Fitting a nanobody to the strands of a UPF0102 protein

A protein surface that mixes oily and charged side chains asks two things of a binder. It has to cover the hydrophobic patches closely enough to exclude water, and it has to do so without stranding the charges beside them. The bacterial UPF0102 protein A2909_02520 posed this problem at a site built mostly from strands, where phenylalanine, valine and isoleucine lie among lysine and arginine.

The target sequence: MLTQKQKIGEIGENMAVKHLKKRGFKILDRNYRKKWGEIDIIAEKDSSGSFLRRIFTPNKILHFIEVKSVAFKPTNQGYQPEENVHSWKKKRLGRAVKTYLLDKKIPEKMGYQIDIMAVFIDLNSKKAKIRMTENVII

The starting binder, a nanobody of 116 residues: EVQLVESGGGLVQAGGSLRLSCAASGSTSGTVFMGWYRQAPGKQRVVVASIDDDGSTYYSNSVKGRFTISRDNAKNTVYLQMNSLKPEDTAVYYCWLITSLVQRYWGQGTQVTVSS

Structure prediction before any mutation:
């Protein structure tokens, strides 16, 4: 049985995946978990916008994405401040990224970055405000 | 680290007005939501109003029509204009914000006392 926190996290992650697909990302994996760390979403996207650039320098960049979900109720009381107790464990994410690169034999020259997707979920409308912070240093 | 400093609280007669200000200082990744909650003696904290980075506002029913929230993104400051104050509005008012990395910050609070 999923807790309310786990249900909100699942909803937020599904919304994040939908958002990424609309922006041209290809989802490679979700919930990549090891005992020592985890990655919520692993995706790739072409770095070029032009046809000629893709032909001569085709670049795909791996995105290792941490999803942080926040649920709010725009009700009589508005946003409730106790809703968010998630902690980000930067070291665990880093370990999981290293593991993924080795497990999938990703070339050392392959570009990758770590992104944070904040998903603010309005529980009444079932809509979300998404803010992506790309290329976070960990 | 972000620090929030509230100002503008005080004692006012019923029917009066106050304007609260909250300035955020320090390093932020970008502020998505800013807002106010309040806590009356012996009661739970309740959200009063919030405003997001695109200007959308949310008000509790108890203050809707009387209070107005606004923000100045250049100064990283949120305001609460409180009109037609009632004794029931007596509380400590706390500023809060949430960043694009889902970091949460609270102020120390400012006392608002509305006398009958």
């Amino acid at each position: 049985m999923l807790t309310q926190k786990q249900k909100i996290g699942e909803i937020g992650e599904n919304m994040a995946v939908k958002h990424l697909k609309k922006r041209g990302f290809k989802i490679l994996d979700r919930n990549y978990r090891k005992k020592w760390g985890e990655i919520d979403i692993i995706a790739e996207k072409d770095s070029s916008g032009s046809f000629l650039r893709r032909i001569f320098t085709p670049n795909k960049i791996l995105h290792f994405i941490e999803v942080k979900s926040v649920a709010f109720k725009p009700t009589n009381q508005g946003y409730q401040p106790e809703e968010n107790v998630h902690s980000w464990k930067k070291k665990r994410l880093g370990r999981a990224v290293k593991t993924y690169l080795l497990d999938k034999k990703i070339p050392e020259k392959m570009g990758y970055q770590i992104d944070i997707m904040a998903v603010f979920i309005d529980l009444n409308s079932k809509k979300a405000k998404i803010r992506m912070t790309e290329n976070v240093i960990i | 680290e972000v620090q929030l400093v509230e100002s503008g609280g005080g004692l006012v007669q019923a029917g009066g007005s106050l304007r609260l200000s909250c300035a955020a200082s320090g390093s932020t990744s970008g502020t998505v939501f800013m807002g106010w909650y309040r806590q009356a003696p012996g009661k739970q904290r309740v959200v009063v109003a919030s405003i997001d980075d695109d200007g959308s506002t949310y008000y509790s029913n108890s203050v809707k029509g009387r209070f107005t929230i606004s923000r100045d993104n250049a100064k990283n400051t949120v305001y609460l204009q409180m009109n037609s104050l009632k004794p029931e509005d007596t509380a400590v008012y706390y500023c809060w914000l949430i960043t694009s990395l889902v970091q949460r910050y609270w102020g120390q609070g400012t006392q608002v006392t509305v006398s009958s």

Nothing here was measured, and all structures and binding effects are computational predictions. Residues are numbered sequentially along each chain, without an antibody numbering scheme.

In the starting model, the binder's CDR1 residues V32 and F33 lay against the target's F120. In CDR2, D52, D53 and D54 all formed salt bridges to the target's K129, with D53 also reaching R131. CDR3 set I98, L101 and V102 against a largely hydrophobic stretch including the target's V70, I116, A118 and F120. A script chose the changes, making each variant from the running best, which at first was this design.

The I98F/R104D variant was predicted to leave the binder far less able to bind the target. In CDR3, I98 had rested on the target's F120, while R104 only grazed V70, Y79, N84 and V85. The variant could not be placed on the target with confidence. A bulky ring may have crowded F120, or the charge reversal may have been unwelcome near the target's E83.

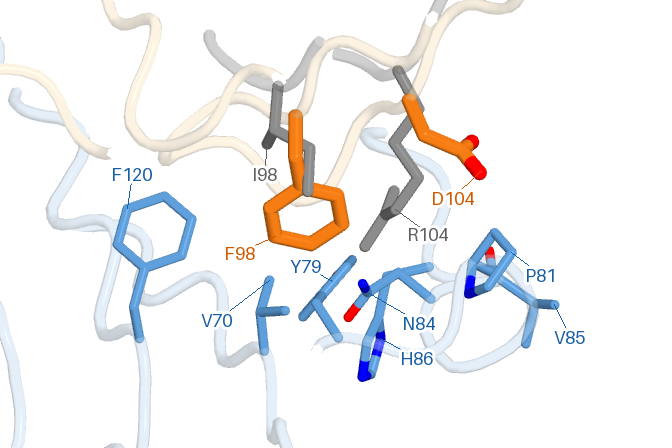
I98F/R104D laid onto the earlier pose near target V70, Y79 and F120, with old side chains gray, new ones orange and target residues blue. Throughout, dashed lines are the polar contacts of just the one model drawn; only those that persist from model to model count as bonds in the text.

With D53Y/R104Q, the computed verdict for binding was impairment. The binder's Q104 settled against the target's P81, but Y53 found no steady partner, and binder Y58 lost its contact with target P74. Giving up the salt bridges from D53 to K129 and R131 is a plausible cause, although the changes were not tested separately.

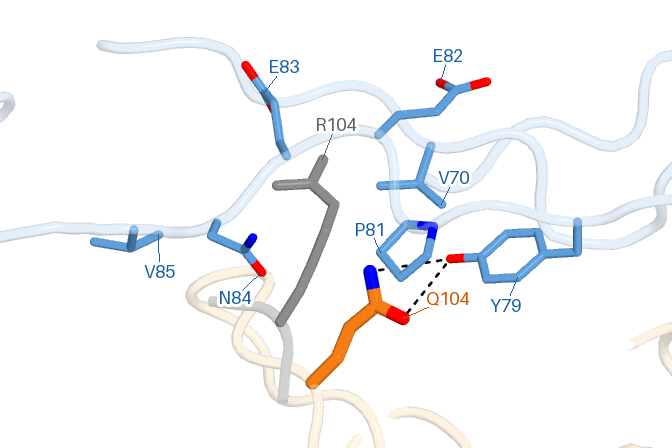
R104Q near target Y79, P81 and E83.

Against the running best, V32I/V102I likely lost on binding, and heavily. The binder's V32 had touched the target's F120 and R131, and V102 had nestled among K68, V70 and A118. Each change added only one carbon, yet no reliable binding arrangement emerged, suggesting that at least one of these spots had little room to spare.

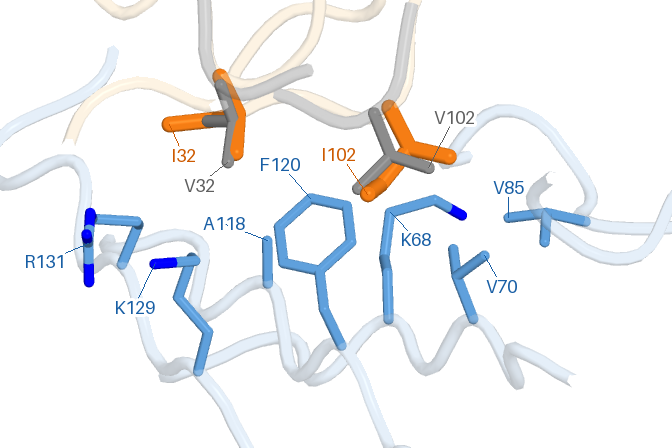
V32I/V102I among target K68, V70, A118, F120 and R131.

Y58M/I98S was expected to make a much poorer binder. Y58, in CDR2, had leaned on the target's P74, and I98 on F120, but the variant's position on the target was uncertain. Small, polar serine would cover a phenyl ring poorly, though the methionine could also have contributed.

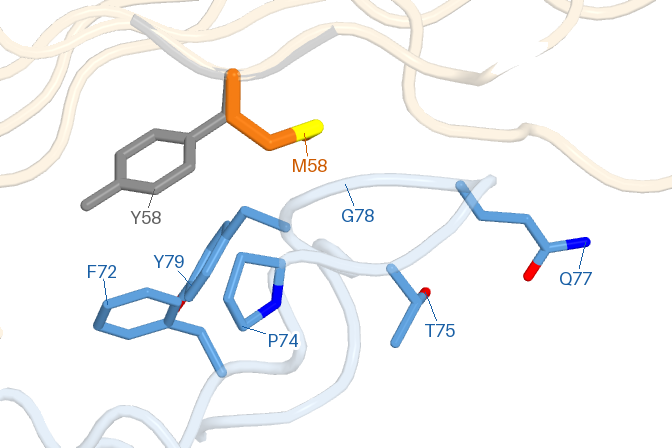
Y58M laid onto the earlier pose near target F72, P74 and Y79.

When F33L was introduced alone, the prediction was severe impairment. The binder's F33 had spanned the target's F120 and K129, and with leucine there was no dependable model of the complex. Leucine is also hydrophobic, so the size or flat face of the ring probably mattered.

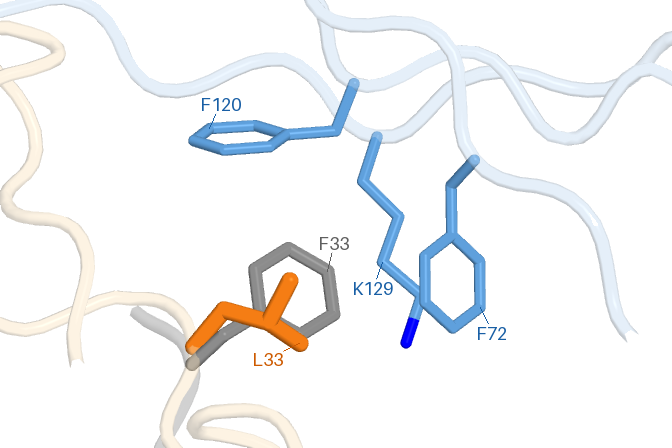
F33L beside target F72, F120 and K129.

S100Q likely tied with the running best on binding. In CDR3, the serine had only brushed the target's A118, R131 and T133. The longer glutamine lay against R131 and hydrogen-bonded to T133, but these additions brought no clear gain, perhaps because a polar group gives up bonds to water to make them.

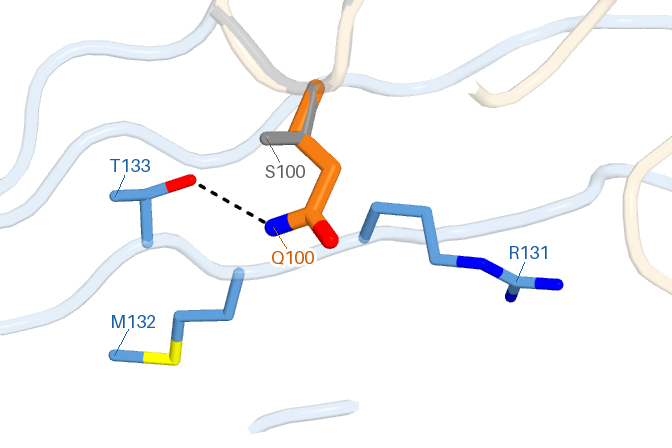
S100Q next to target R131, M132 and T133.

The F33I variant was predicted to be far less able to bind. Like leucine, isoleucine took away the ring that had met the target's F120 and K129, and it too left the binder's placement unresolved. This strengthened the inference that an oily side chain was not enough at position 33.

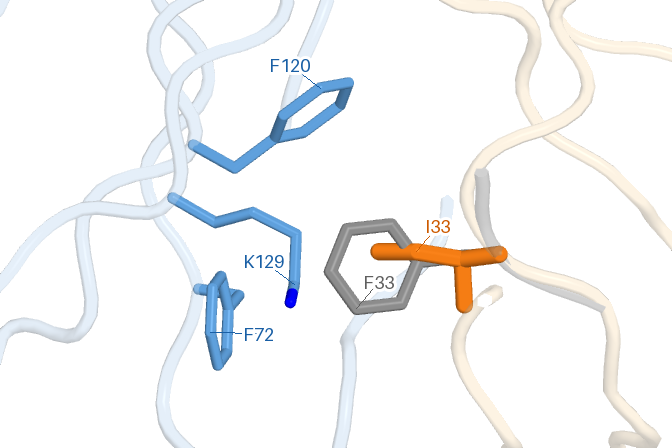
F33I laid onto the earlier pose beside target F72, F120 and K129.

For D52S, the computed verdict was improvement. The binder's D52 had both pressed against the target's K129 and formed a salt bridge with it. Serine kept the close contact without the charge, and nearby binder S56 gained a hydrogen bond to the same lysine. Three consecutive aspartates may have been more negative charge than this spot could use. D52S was carried forward as the running best.

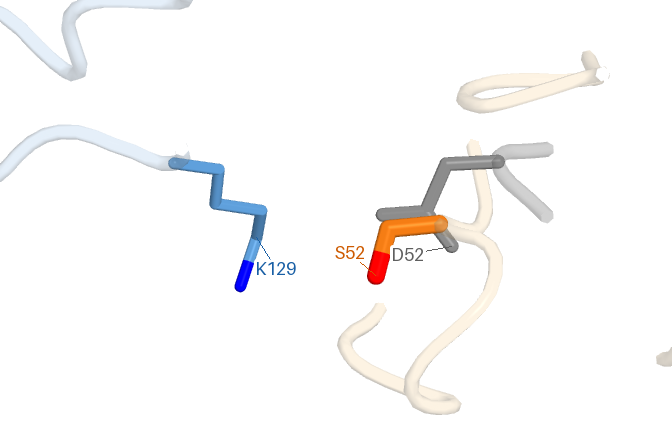
D52S beside target K129.

Against that design, S50L/Y59F likely won on binding. In CDR2, S50 had hardly reached the target's F72, whereas leucine sat against the ring. Neither tyrosine nor phenylalanine at binder position 59 made steady contact. The binder shifted on the target, and its Y58 left P74. New hydrophobic cover for F72 is the simplest explanation, though neither change was isolated. Both joined the running best.

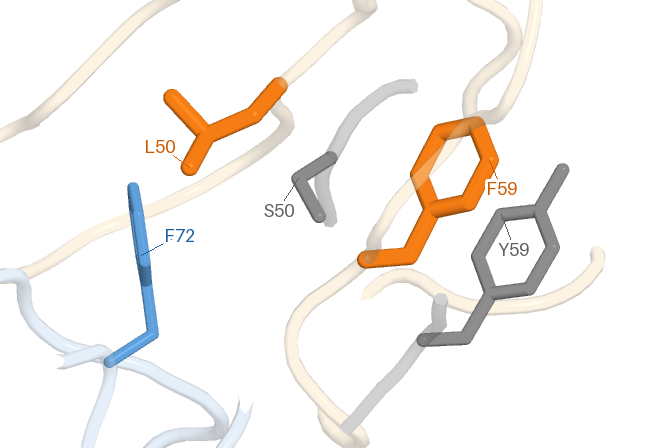
S50L/Y59F shown with target F72.

F33Y/S52G was expected to leave the binder about as able to bind as before. The binder's F33 had by now been touching the target's F72, F120 and K129, and tyrosine kept F72 and F120. Glycine at 52 withdrew almost entirely from K129. Meanwhile, binder D53 gained a salt bridge to that lysine and Y58 reached F72, so losses and gains may have balanced. The running best stayed as it was.

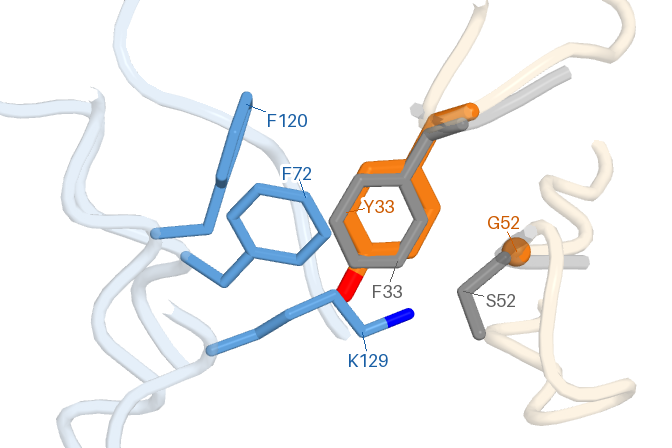
F33Y/S52G near target F72, F120 and K129.

With Y58F, the prediction for binding was essentially no change. In the running best, the binder's Y58 lay against the target's Y79 and K129. Phenylalanine kept only Y79, suggesting that the hydroxyl and the lysine contact contributed little here.

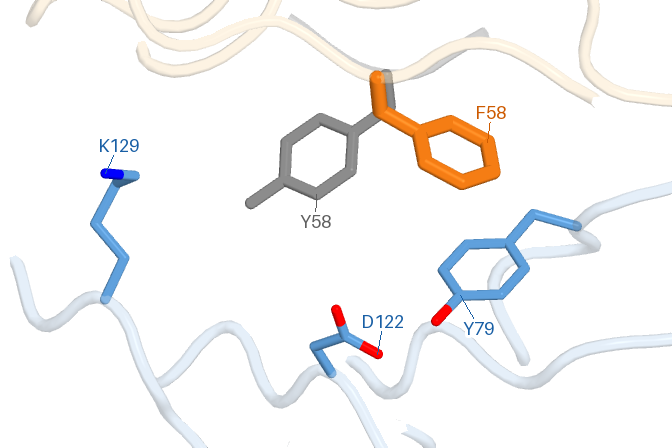
Y58F near target Y79, D122 and K129.

S52N/Y58F likely lost to the running best on binding. The binder's N52 still touched the target's K129, and F58 met P74 and Y79. However, binder F33 lost its contact with K129, and S56 lost its hydrogen bond to it. Since Y58F alone had been neutral, asparagine was the probable cause. It is about the size of the original aspartate and may have disturbed the fit around the lysine.

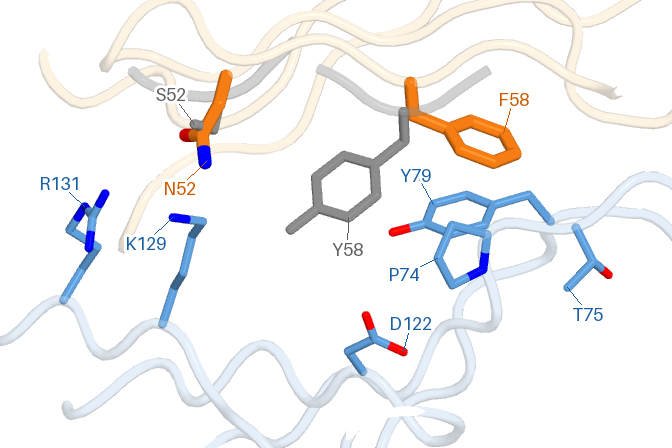
S52N/Y58F near target P74, Y79 and K129.

The S100P variant was modelled as binding about as well as the running best, where S100 hydrogen-bonded to the target's T133. Proline gave up that bond and only skimmed I116, A118 and T133. Together with the glutamine result, this suggested that little depended on a hydrogen bond from this position.

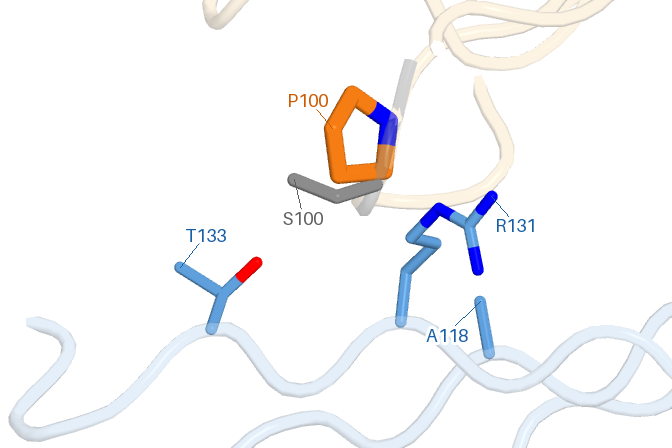
S100P near target A118, R131 and T133.

Introducing D54I/R104T brought a verdict of severe predicted impairment. In the running best, binder D54 formed salt bridges with the target's K129 and R131, and binder R104 formed one with E83. The changes removed charge pairing in both CDR2 and CDR3, and no trustworthy complex resulted. Either loss could have been responsible.

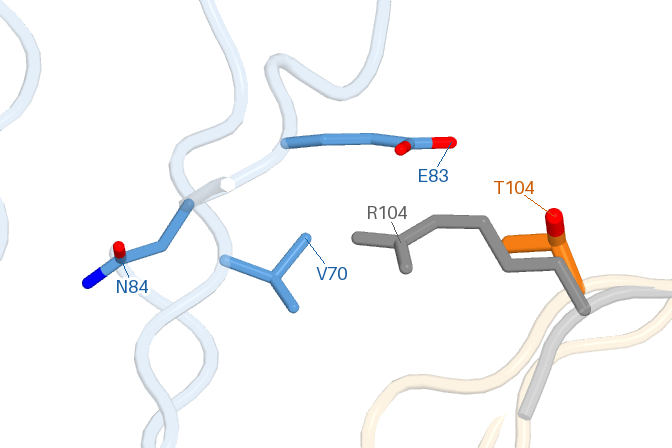
R104T laid onto the earlier pose near target V70, E83 and N84.

F33L, now made on the newer running best, likely lost on binding by a wide margin. This time the complex could be modelled, with leucine touching the target's F72 and F120 but missing K129. Tyrosine had also missed K129 in the F33Y/S52G tie, so the contacts alone did not explain the drop. An aromatic ring may simply have fitted the target's phenylalanines better.

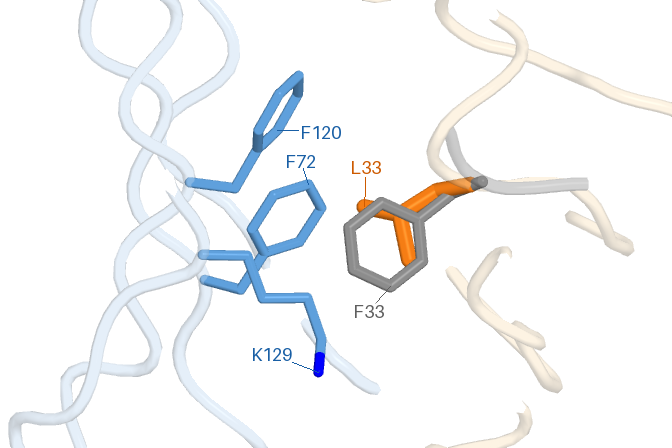
F33L against target F72 and F120, with K129 nearby.

The F33Y/Y58M variant was predicted to leave the binder better able to bind the target. Tyrosine at 33 preserved the contacts with the target's F72, F120 and K129. At 58, methionine kept Y79, let go of K129 and added F72 and D122. Its flexible chain may have followed this surface more closely than a rigid ring, but the gain could only be assigned to the pair, which entered the running best. The result also made I98S the likelier problem in Y58M/I98S, although the surrounding residues had since changed.

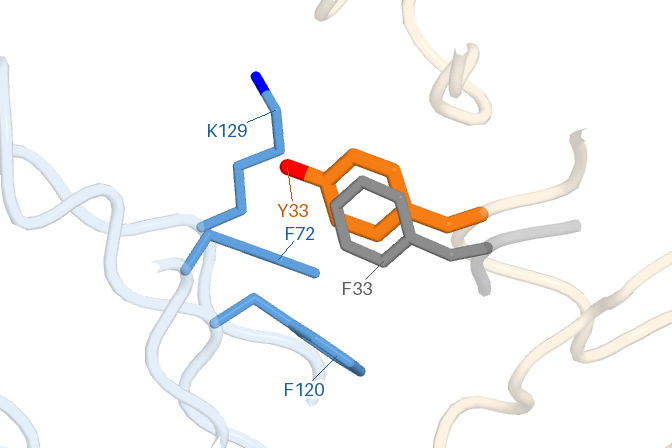
F33Y beside target F72, F120 and K129.

For Y33S/L50I, the computed verdict was a large impairment. The binder's Y33 and L50 had both covered the target's F72, with Y33 extending to F120 and K129. The variant had no well-supported position on the target. Losing the ring fitted the earlier pattern at 33, though isoleucine's different branching at 50 may have added to the damage.

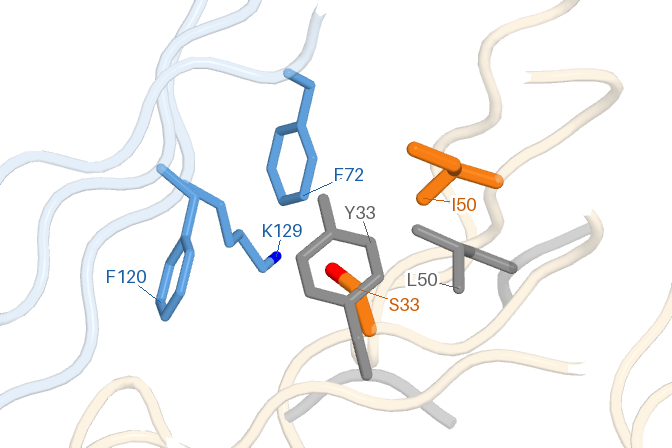
Y33S/L50I near target F72, F120 and K129.

Against the running best, V102W likely lost badly on binding. The binder's valine had sat among the target's K68, V70 and A118, and with tryptophan no convincing complex was found. The largest side chain probably could not fit a space suited to valine, in keeping with the earlier V32I/V102I result.

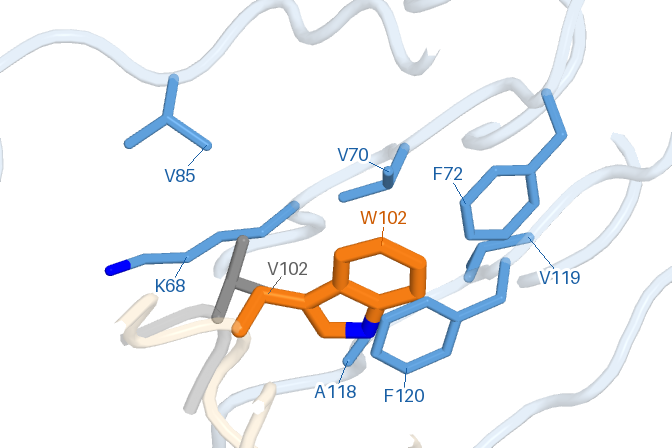
V102W laid onto the earlier pose among target K68, V70, A118 and F120.

The best design overall carried F33Y/S50L/D52S/Y58M/Y59F. It was predicted to bind far better than the starting nanobody, and its interface was modelled with confidence.

The final sequence: EVQLVESGGGLVQAGGSLRLSCAASGSTSGTVYMGWYRQAPGKQRVVVALISDDGSTMFSNSVKGRFTISRDNAKNTVYLQMNSLKPEDTAVYYCWLITSLVQRYWGQGTQVTVSS

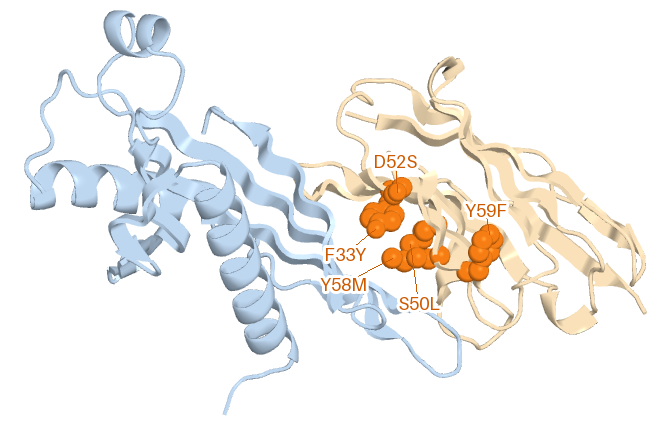
The final complex, with the target pale blue, the binder pale orange and side chains that differ from the start shown as orange spheres.

For this target, the predictions favor close hydrophobic cover of F72 and F120. The clearest preference was for an aromatic ring, phenylalanine or tyrosine, at binder position 33, where leucine and isoleucine fared very poorly. In the final model, the binder's L50, M58 and W96 also surrounded F72, while V32 and I98 met F120. CDR3 covered the neighboring strands with L101 and V102, and framework residues Y37 and V47 met the target's P81 and Y79.

Around the target's K129 and R131, the predictions favor aspartates at binder positions 53 and 54, a small, neutral serine at 52, and a hydrogen bond from S56. Position 100 was tolerant, accepting serine, glutamine or proline. The things to avoid are loss of the ring at 33, aspartate or asparagine at 52, and a large side chain at 102. Every variant that replaced V32, D53, D54, I98 or R104 was also predicted to bind worse, so these are best kept, although each was only ever changed alongside another residue.